# Mutations at the interface between a nanobody and an acetolactate synthase small subunit

The target is the acetolactate synthase small subunit of Paenibacillus whitsoniae, or possibly one domain of it: MKYEPESAITQLILDKALLIKIRLESAKRAEIQSLIDTFRCSVIDVGPSSIIVQIVGNSEKNDAFLQLIRSYGILEVTRTGETAMNRG

The starting binder is a 120-residue nanobody (VHH): QVQLQESGGGSVQAGGSLRLSCVASGSTFNIDKMDWYRQAPGKQRELVAGINSGGTINYGDFVKGRFTISRDNAKNTVYLQMDSLKPEDTAVYYCAAIQASEDEPPKLYWGHGTQVTVSS

Predicted starting complex, target first:
């Protein structure tokens, strides 16, 4: 069993970095930008019909972002790495 | 945790109006964005309108001035006034809230949905 109460031990902070290529239709640009801003993504590349963003966070954050952008078109997703550090 | 409760859905004839409300309750501090989404059977969920705590608004491209979103931050409530309704607006309308602060990662919450039916 791997569960321990949060108050009893140093808890790991585990983040995943994803690169996500999103289809960018001009009529949807403002909607997509609003989500990028809300989730504090980094814009990596802006193409004529796509935008690549990096999102860094736990699974709850990253899954919420993916859920909201799915309808615009997810062209590509790759993991750039995990980042972990004990809580201080 | 945040709970969202929609109200104001129902049936209306084309050309009519409805006003939706969504109240957030529970741990409602730092609700940065409140949105309305809709989903018709067999279609993907799509954004109708969104408004952040600072009053910045965005609308889905199909709205074309027919709907108006507003927000009462003191009541943690978002409203959607829907005018000039069309049969294609028939869908379940969902409230969404994004709770985020500098110190907390964004968390997404959904309401249970309210049915809007527009008959010709």
């Amino acid at each position: 069993m791997k569960y321990e109460p949060e108050s009893a031990i140093t808890q790991l902070i585990l983040d995943k970095a994803l690169l996500i290529k999103i289809r960018l239709e001009s009529a949807k640009r403002a909607e997509i930008q609003s989500l990028i801003d809300t989730f504090r993504c980094s814009v990596i590349d802006v193409g004529p019909s796509s935008i690549i963003v990096q999102i860094v966070g736990n699974s709850e954050k990253n899954d919420a972002f993916l859920q909201l952008i799915r309808s615009y078109g997810i062209l590509e997703v790759t993991r750039t790495g995990e980042t972990a550090m004990n809580r201080g | 945790q945040v709970q969202l409760q929609e109200s104001g859905g129902g049936s209306v004839q084309a050309g009519g109006s409805l006003r939706l409300s969504c109240v957030a309750s529970g741990s409602t501090f730092n609700i940065d964005k409140m949105d309305w989404y809709r989903q018709a059977p067999g279609k993907q969920r799509e954004l109708v309108a969104g408004i952040n705590s600072g009053g910045t608004i965005n609308y889905g491209d199909f709205v074309k001035g027919r709907f108006t979103i507003s927000r009462d931050n003191a009541k943690n409530t978002v409203y959607l006034q829907m005018d000039s309704l069309k049969p294609e607006d028939t869908a379940v309308y969902y409230c969404a809230a994004i709770q985020a602060s500098e110190d907390e990662p964004p968390k997404l919450y959904w309401g249970h949905g309210t049915q809007v039916t527009v008959s010709s």

The site is mostly helical, spanning target residues from A27 to F39 and from E60 to Y72, with strand residue V56 and loop residues R40 and N58. In the starting complex, the binder's CDR3 places I98 against target T38 and F39, P106 against F39 and K61, K107 against E60, and L108 against A64 and L68. In the binder's framework, Y37, Q44 and L47 touch target L68, S71 and E31, respectively. Binder D61 forms a salt bridge with target K28, and binder W110 lies on target Q67 and L68, hydrogen-bonding to Q67.

Numbering is sequential along each chain and follows no antibody scheme. All structures and binding effects here are computed predictions, not experimental findings. Each trial modifies the best design so far, called the baseline, and is compared with it.

## 1. P105V

If the binder acquires P105V, the complex is predicted to be far less stable. In CDR3, P105 only grazes target N58 and K61, whereas valine lies against both and against E60. The added contact does not explain the loss; proline's rigid ring may help shape the loop. P105 is retained.

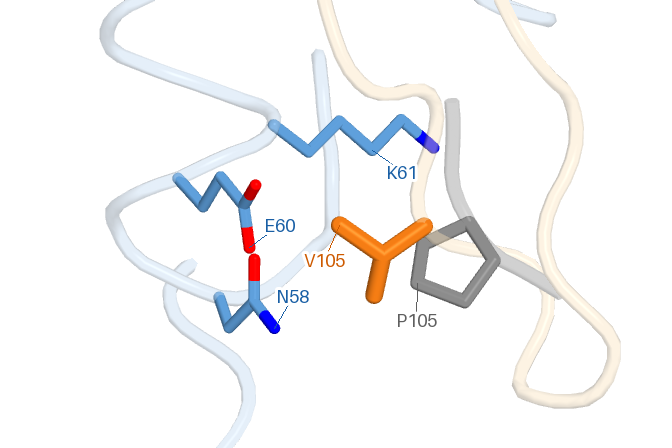
P105V beside target N58, E60 and K61, with the old side chain gray, the new one orange and target residues blue. In every panel, a dashed line is a polar contact in that particular model; only those that persist from model to model count as bonds in the text.

## 2. Y59W and L108D

Carrying Y59W and L108D, the binder is expected to bind far worse than the baseline. CDR2 residue Y59 originally skims target E31, and L108 rests on target A64 and L68, but the variant cannot be placed reliably. A carboxylate on that nonpolar patch is a plausible cause, although the tryptophan may contribute. Neither mutation is kept.

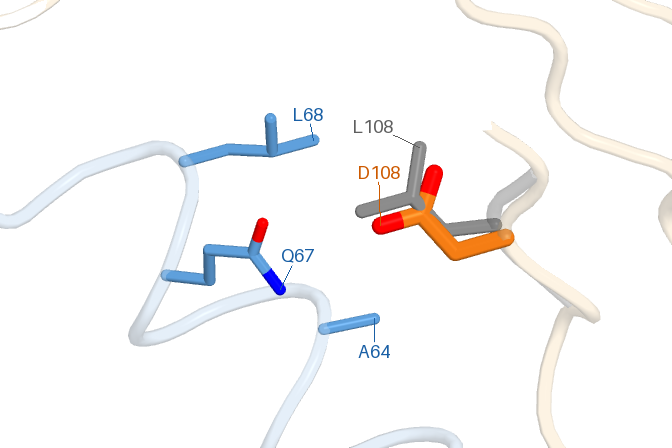
L108D overlaid on the earlier design's pose, with target A64, Q67 and L68.

## 3. I98T and L108I

Introducing I98T and L108I gives essentially no shift in predicted binding. The binder adopts a different pose, in which both CDR3 residues merely brush target T38, giving up their close contacts with T38, F39, A64 and L68. The tie therefore does not show that the original pose tolerates these side chains. The baseline stands.

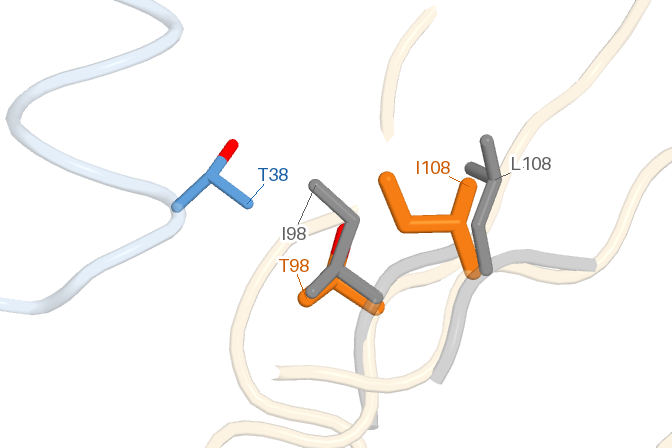
I98T and L108I near target T38, with the old binder overlaid on the new pose.

## 4. P105L and K107N

Bearing P105L and K107N, the binder is modelled as binding less strongly. L105 reaches target I55, G57 and K61, with a backbone hydrogen bond to K61. N107 trades lysine's contact with target E60 for a hydrogen bond to K61, and binder E104 gains a backbone hydrogen bond to target R40. However, binder I98 leaves target F39 and binder P106 leaves target K61, which may outweigh these gains. Both mutations are dropped.

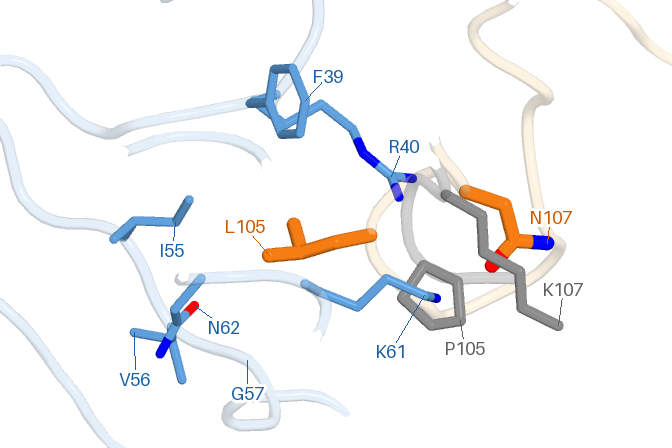
P105L and K107N among target F39, R40, I55, G57 and K61.

## 5. I98V and K107D

After I98V and K107D, the binder shows a large loss in predicted affinity, and no dependable pose emerges. Valine offers less nonpolar surface to target T38 and F39, while aspartate puts a negative charge where lysine touches target E60. Either could be responsible, and neither is carried forward.

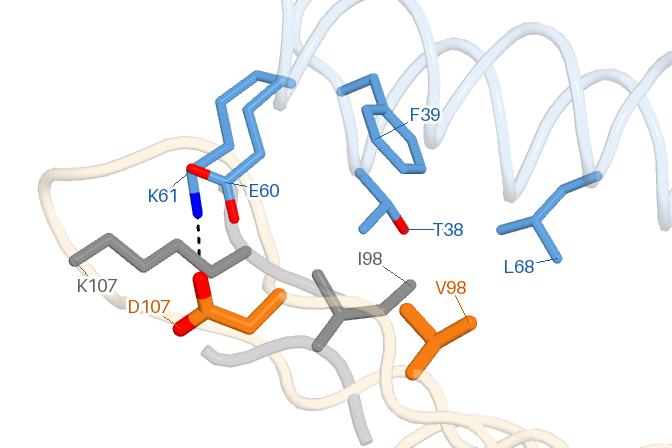
I98V and K107D with target T38, F39, E60, K61 and L68.

## 6. E104K

According to the prediction, the E104K variant binds worse than the baseline. This CDR3 glutamate has no persistent target contact. The lysine makes a backbone hydrogen bond to target R40, and binder N58 comes against target E31. These additions do not account for the decline, and E104 stays.

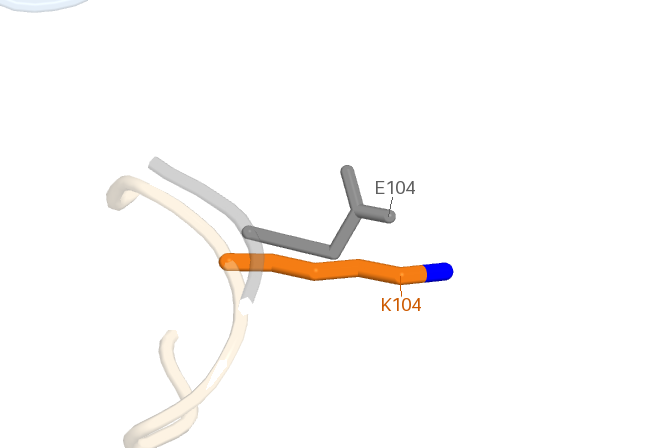
E104K, with no target residue close enough to be drawn.

## 7. S101Y

Assuming the binder acquires S101Y, the complex is expected to be less stable. At this CDR3 position, serine and tyrosine alike only graze target R40, so the aromatic ring adds bulk without finding a partner. The contacts leave the loss unexplained, and the baseline is unchanged.

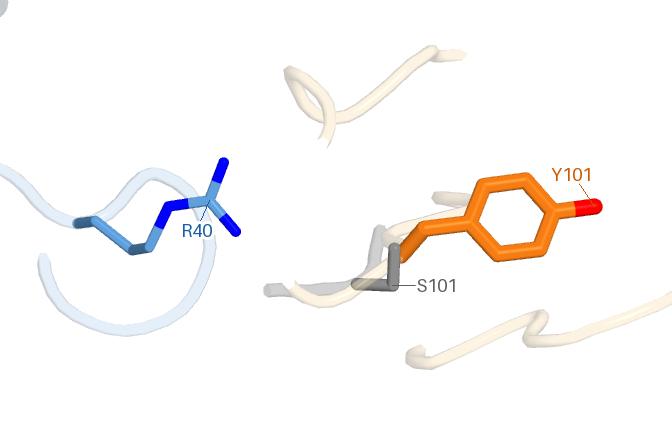
S101Y beside target R40.

## 8. L108V

Carrying L108V, the binder is predicted to bind far worse than the baseline. Leucine sits on target A64 and L68, but with valine the binder has no well-defined placement. Valine is also nonpolar, yet shorter and branched nearer the backbone, which suggests that reach and shape matter here. L108 is retained.

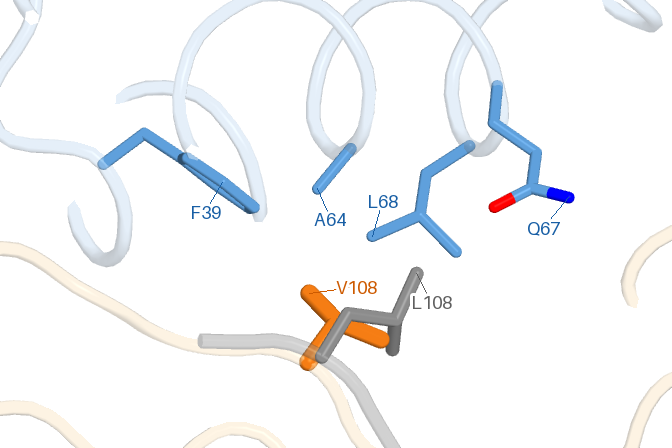
L108V with target F39, A64, Q67 and L68.

## 9. E104R

Introducing E104R leaves computed binding about where it is. Where glutamate has no lasting contact, arginine makes a backbone hydrogen bond to target R40. Lysine has the same bond and charge in trial 6 yet fares worse, so neither feature alone explains the outcomes. The mutation is not adopted.

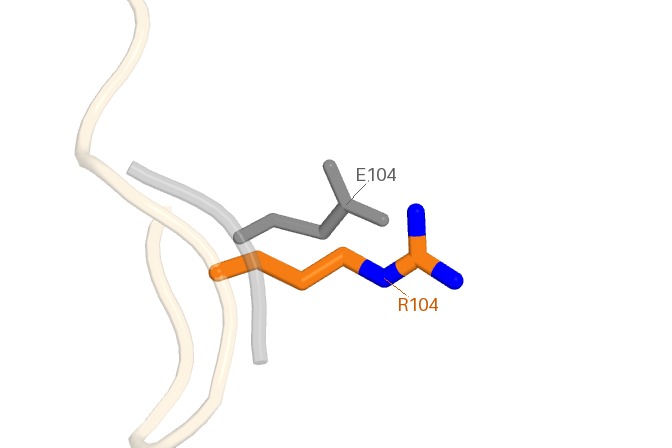
E104R, with no target residue within drawing distance.

## 10. K107G

Bearing K107G, the binder is predicted to bind more strongly. Glycine gives up lysine's contact with target E60 and only skims A64, and binder P106 leaves target F39. The gains lie elsewhere: in CDR1, D32 forms a salt bridge with target R40 and K33 a hydrogen bond to target S34, while binder I98 reaches target L68. Glycine's small size and backbone freedom may let CDR3 settle so that CDR1 can engage. This variant becomes the baseline.

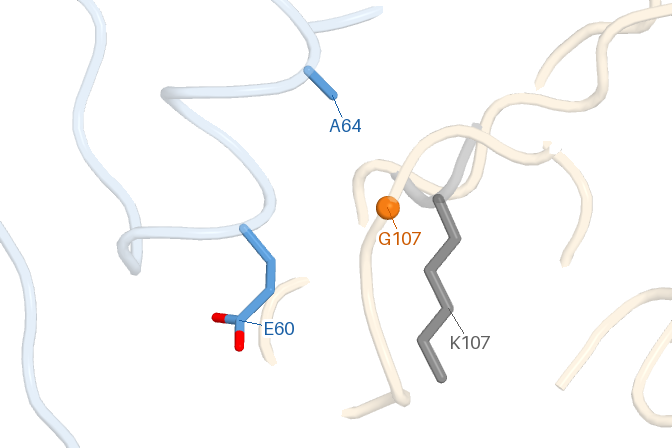
K107G with target E60 and A64.

## 11. I98N

After I98N, the binder shows a large loss in modelled affinity relative to the baseline. Isoleucine spans target T38, F39 and L68, whereas the asparagine variant cannot be positioned with confidence. A polar amide probably suits this largely hydrophobic surface poorly, because burying it costs hydrogen bonds to water. I98 stays.

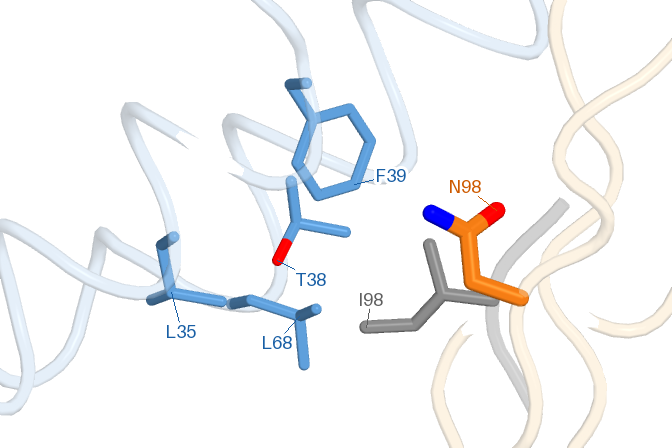
I98N overlaid on the earlier design's pose, with target L35, T38, F39 and L68.

## 12. D32N and A100W

According to the prediction, the variant with D32N and A100W binds far worse than the baseline. Neutral N32 loses the salt bridge to target R40 and only brushes T38. In CDR3, A100 rests on target F39, but tryptophan lies against R40 instead. Binder K33 also loses its hydrogen bond to target S34. Lost charge and added bulk are both plausible causes, and both mutations are discarded.

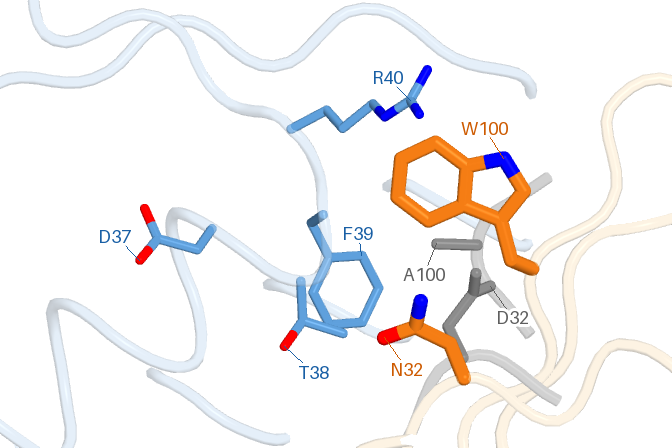
A100W and D32N with target D37, T38, F39 and R40.

## 13. L108T

If the binder acquires L108T, the complex is computed to be far less stable. Leucine now covers target A64, Q67 and L68, and threonine yields no reliable pose. Threonine shares valine's short, branched shape and adds a hydroxyl, so the result again suggests a need for nonpolar reach. The baseline stands.

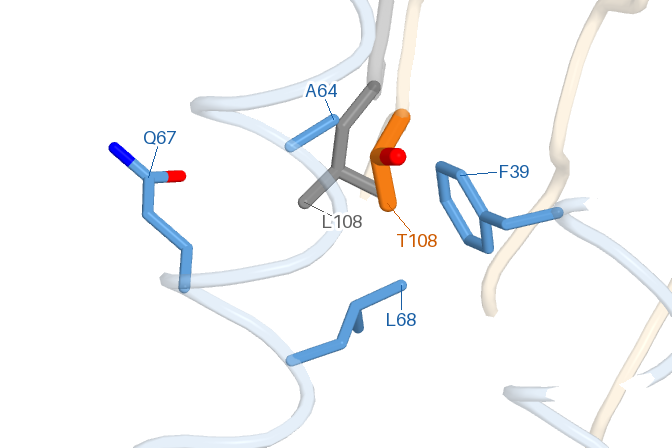
L108T with target F39, A64, Q67 and L68.

## 14. K33R and P106E

Carrying K33R and P106E, the binder is expected to bind better than the baseline. Like lysine, R33 hydrogen-bonds to target S34 and lies on T38, but it adds hydrogen bonds to T38 and the S34 backbone, plus contact with L35. Binder P106 rests on target N58 and E60, whereas E106 only grazes E60. The salt bridge from binder D32 to target R40 disappears, as does a hydrogen bond from binder R45 to the target Q67 backbone.

Arginine's guanidinium can donate to several acceptors at once, which may explain the gain, but its effect is not separated from that of P106E. Both mutations enter the baseline.

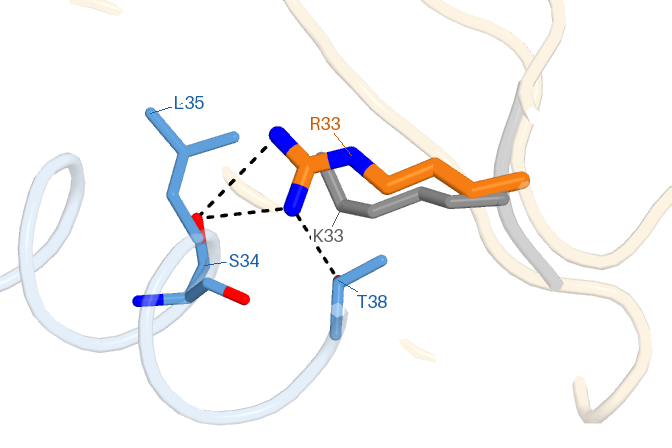
K33R with target S34, L35 and T38.

## 15. N58I

Introducing N58I into the binder's CDR2 gives an improvement in predicted binding. Asparagine contacts target S34, while isoleucine extends over A30, E31 and S34. Its hydrocarbon side chain probably suits the alanine methyl and neighbouring carbon atoms on this helix, enough to offset binder R33 losing contact with target L35. N58I is carried forward.

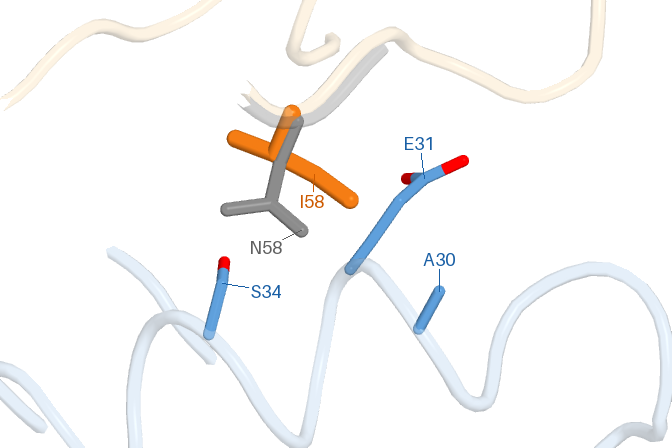
Binder N58I with target A30, E31 and S34.

## 16. I57T and E104K

Bearing I57T and E104K, the binder is predicted to bind with roughly unchanged strength. CDR2 position 57 makes no persistent target contact with either side chain. In this baseline, E104 lies against target K61 and forms a salt bridge with it, whereas K104 only skims target N58. The contacts do not explain why losing that bridge costs so little. Neither mutation is kept.

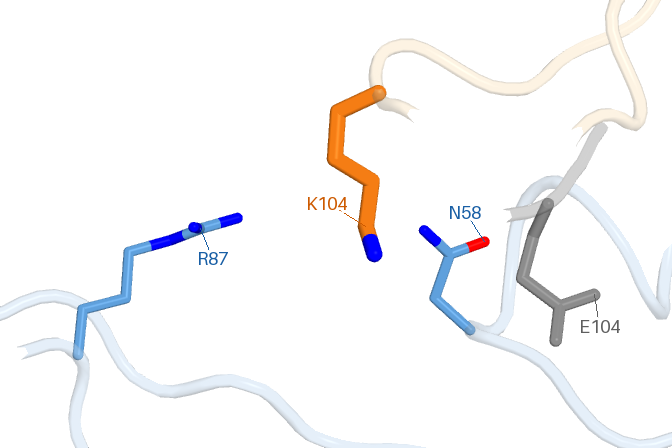
E104K near target N58 and R87, with the old binder overlaid on the new pose.

## Final design and target preferences

The best design overall carries K33R, N58I, P106E and K107G: QVQLQESGGGSVQAGGSLRLSCVASGSTFNIDRMDWYRQAPGKQRELVAGINSGGTIIYGDFVKGRFTISRDNAKNTVYLQMDSLKPEDTAVYYCAAIQASEDEPEGLYWGHGTQVTVSS

It is predicted to bind far better than the starting design, and its interface is modelled with confidence.

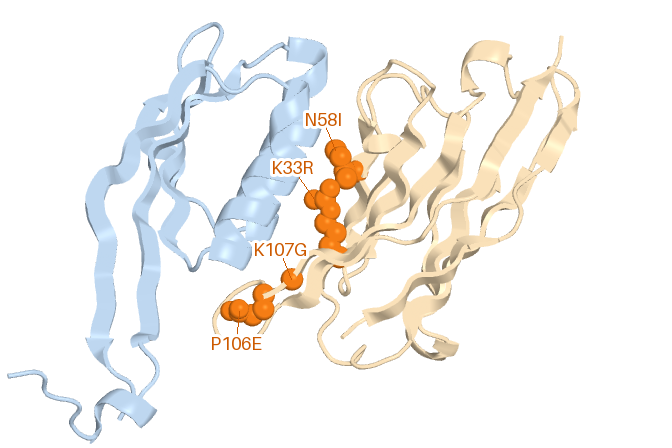
The whole final complex, with the target pale blue, the binder pale orange and side chains that differ from the start as orange spheres.

The predictions favor a hydrophobic centre in CDR3, with I98 on target T38 and F39 and L108 on target A64, Q67 and L68. Binder framework residues Y37, Q44, L47, D61 and W110 also contact the target in both the starting and final designs, although no trial tests them.

Around this centre, they favor glycine at binder position 107 and a nonpolar isoleucine at 58, facing target A30, E31 and S34. Arginine at binder position 33 supplies hydrogen bonds to target S34 and T38, with its benefit seen only alongside P106E. Binder E104 pairs with target K61, but that salt bridge appears dispensable.

The predictions argue against short or polar residues at binder position 108 and asparagine at 98; the pair I98T and L108I breaks even only in a different pose. They also disfavor valine in place of P105, tyrosine at 101, and the pairs P105L with K107N, I98V with K107D, and D32N with A100W. Extra contact at a mutated residue is not sufficient for better predicted binding, so each mutation is best judged by its effect on the whole interface.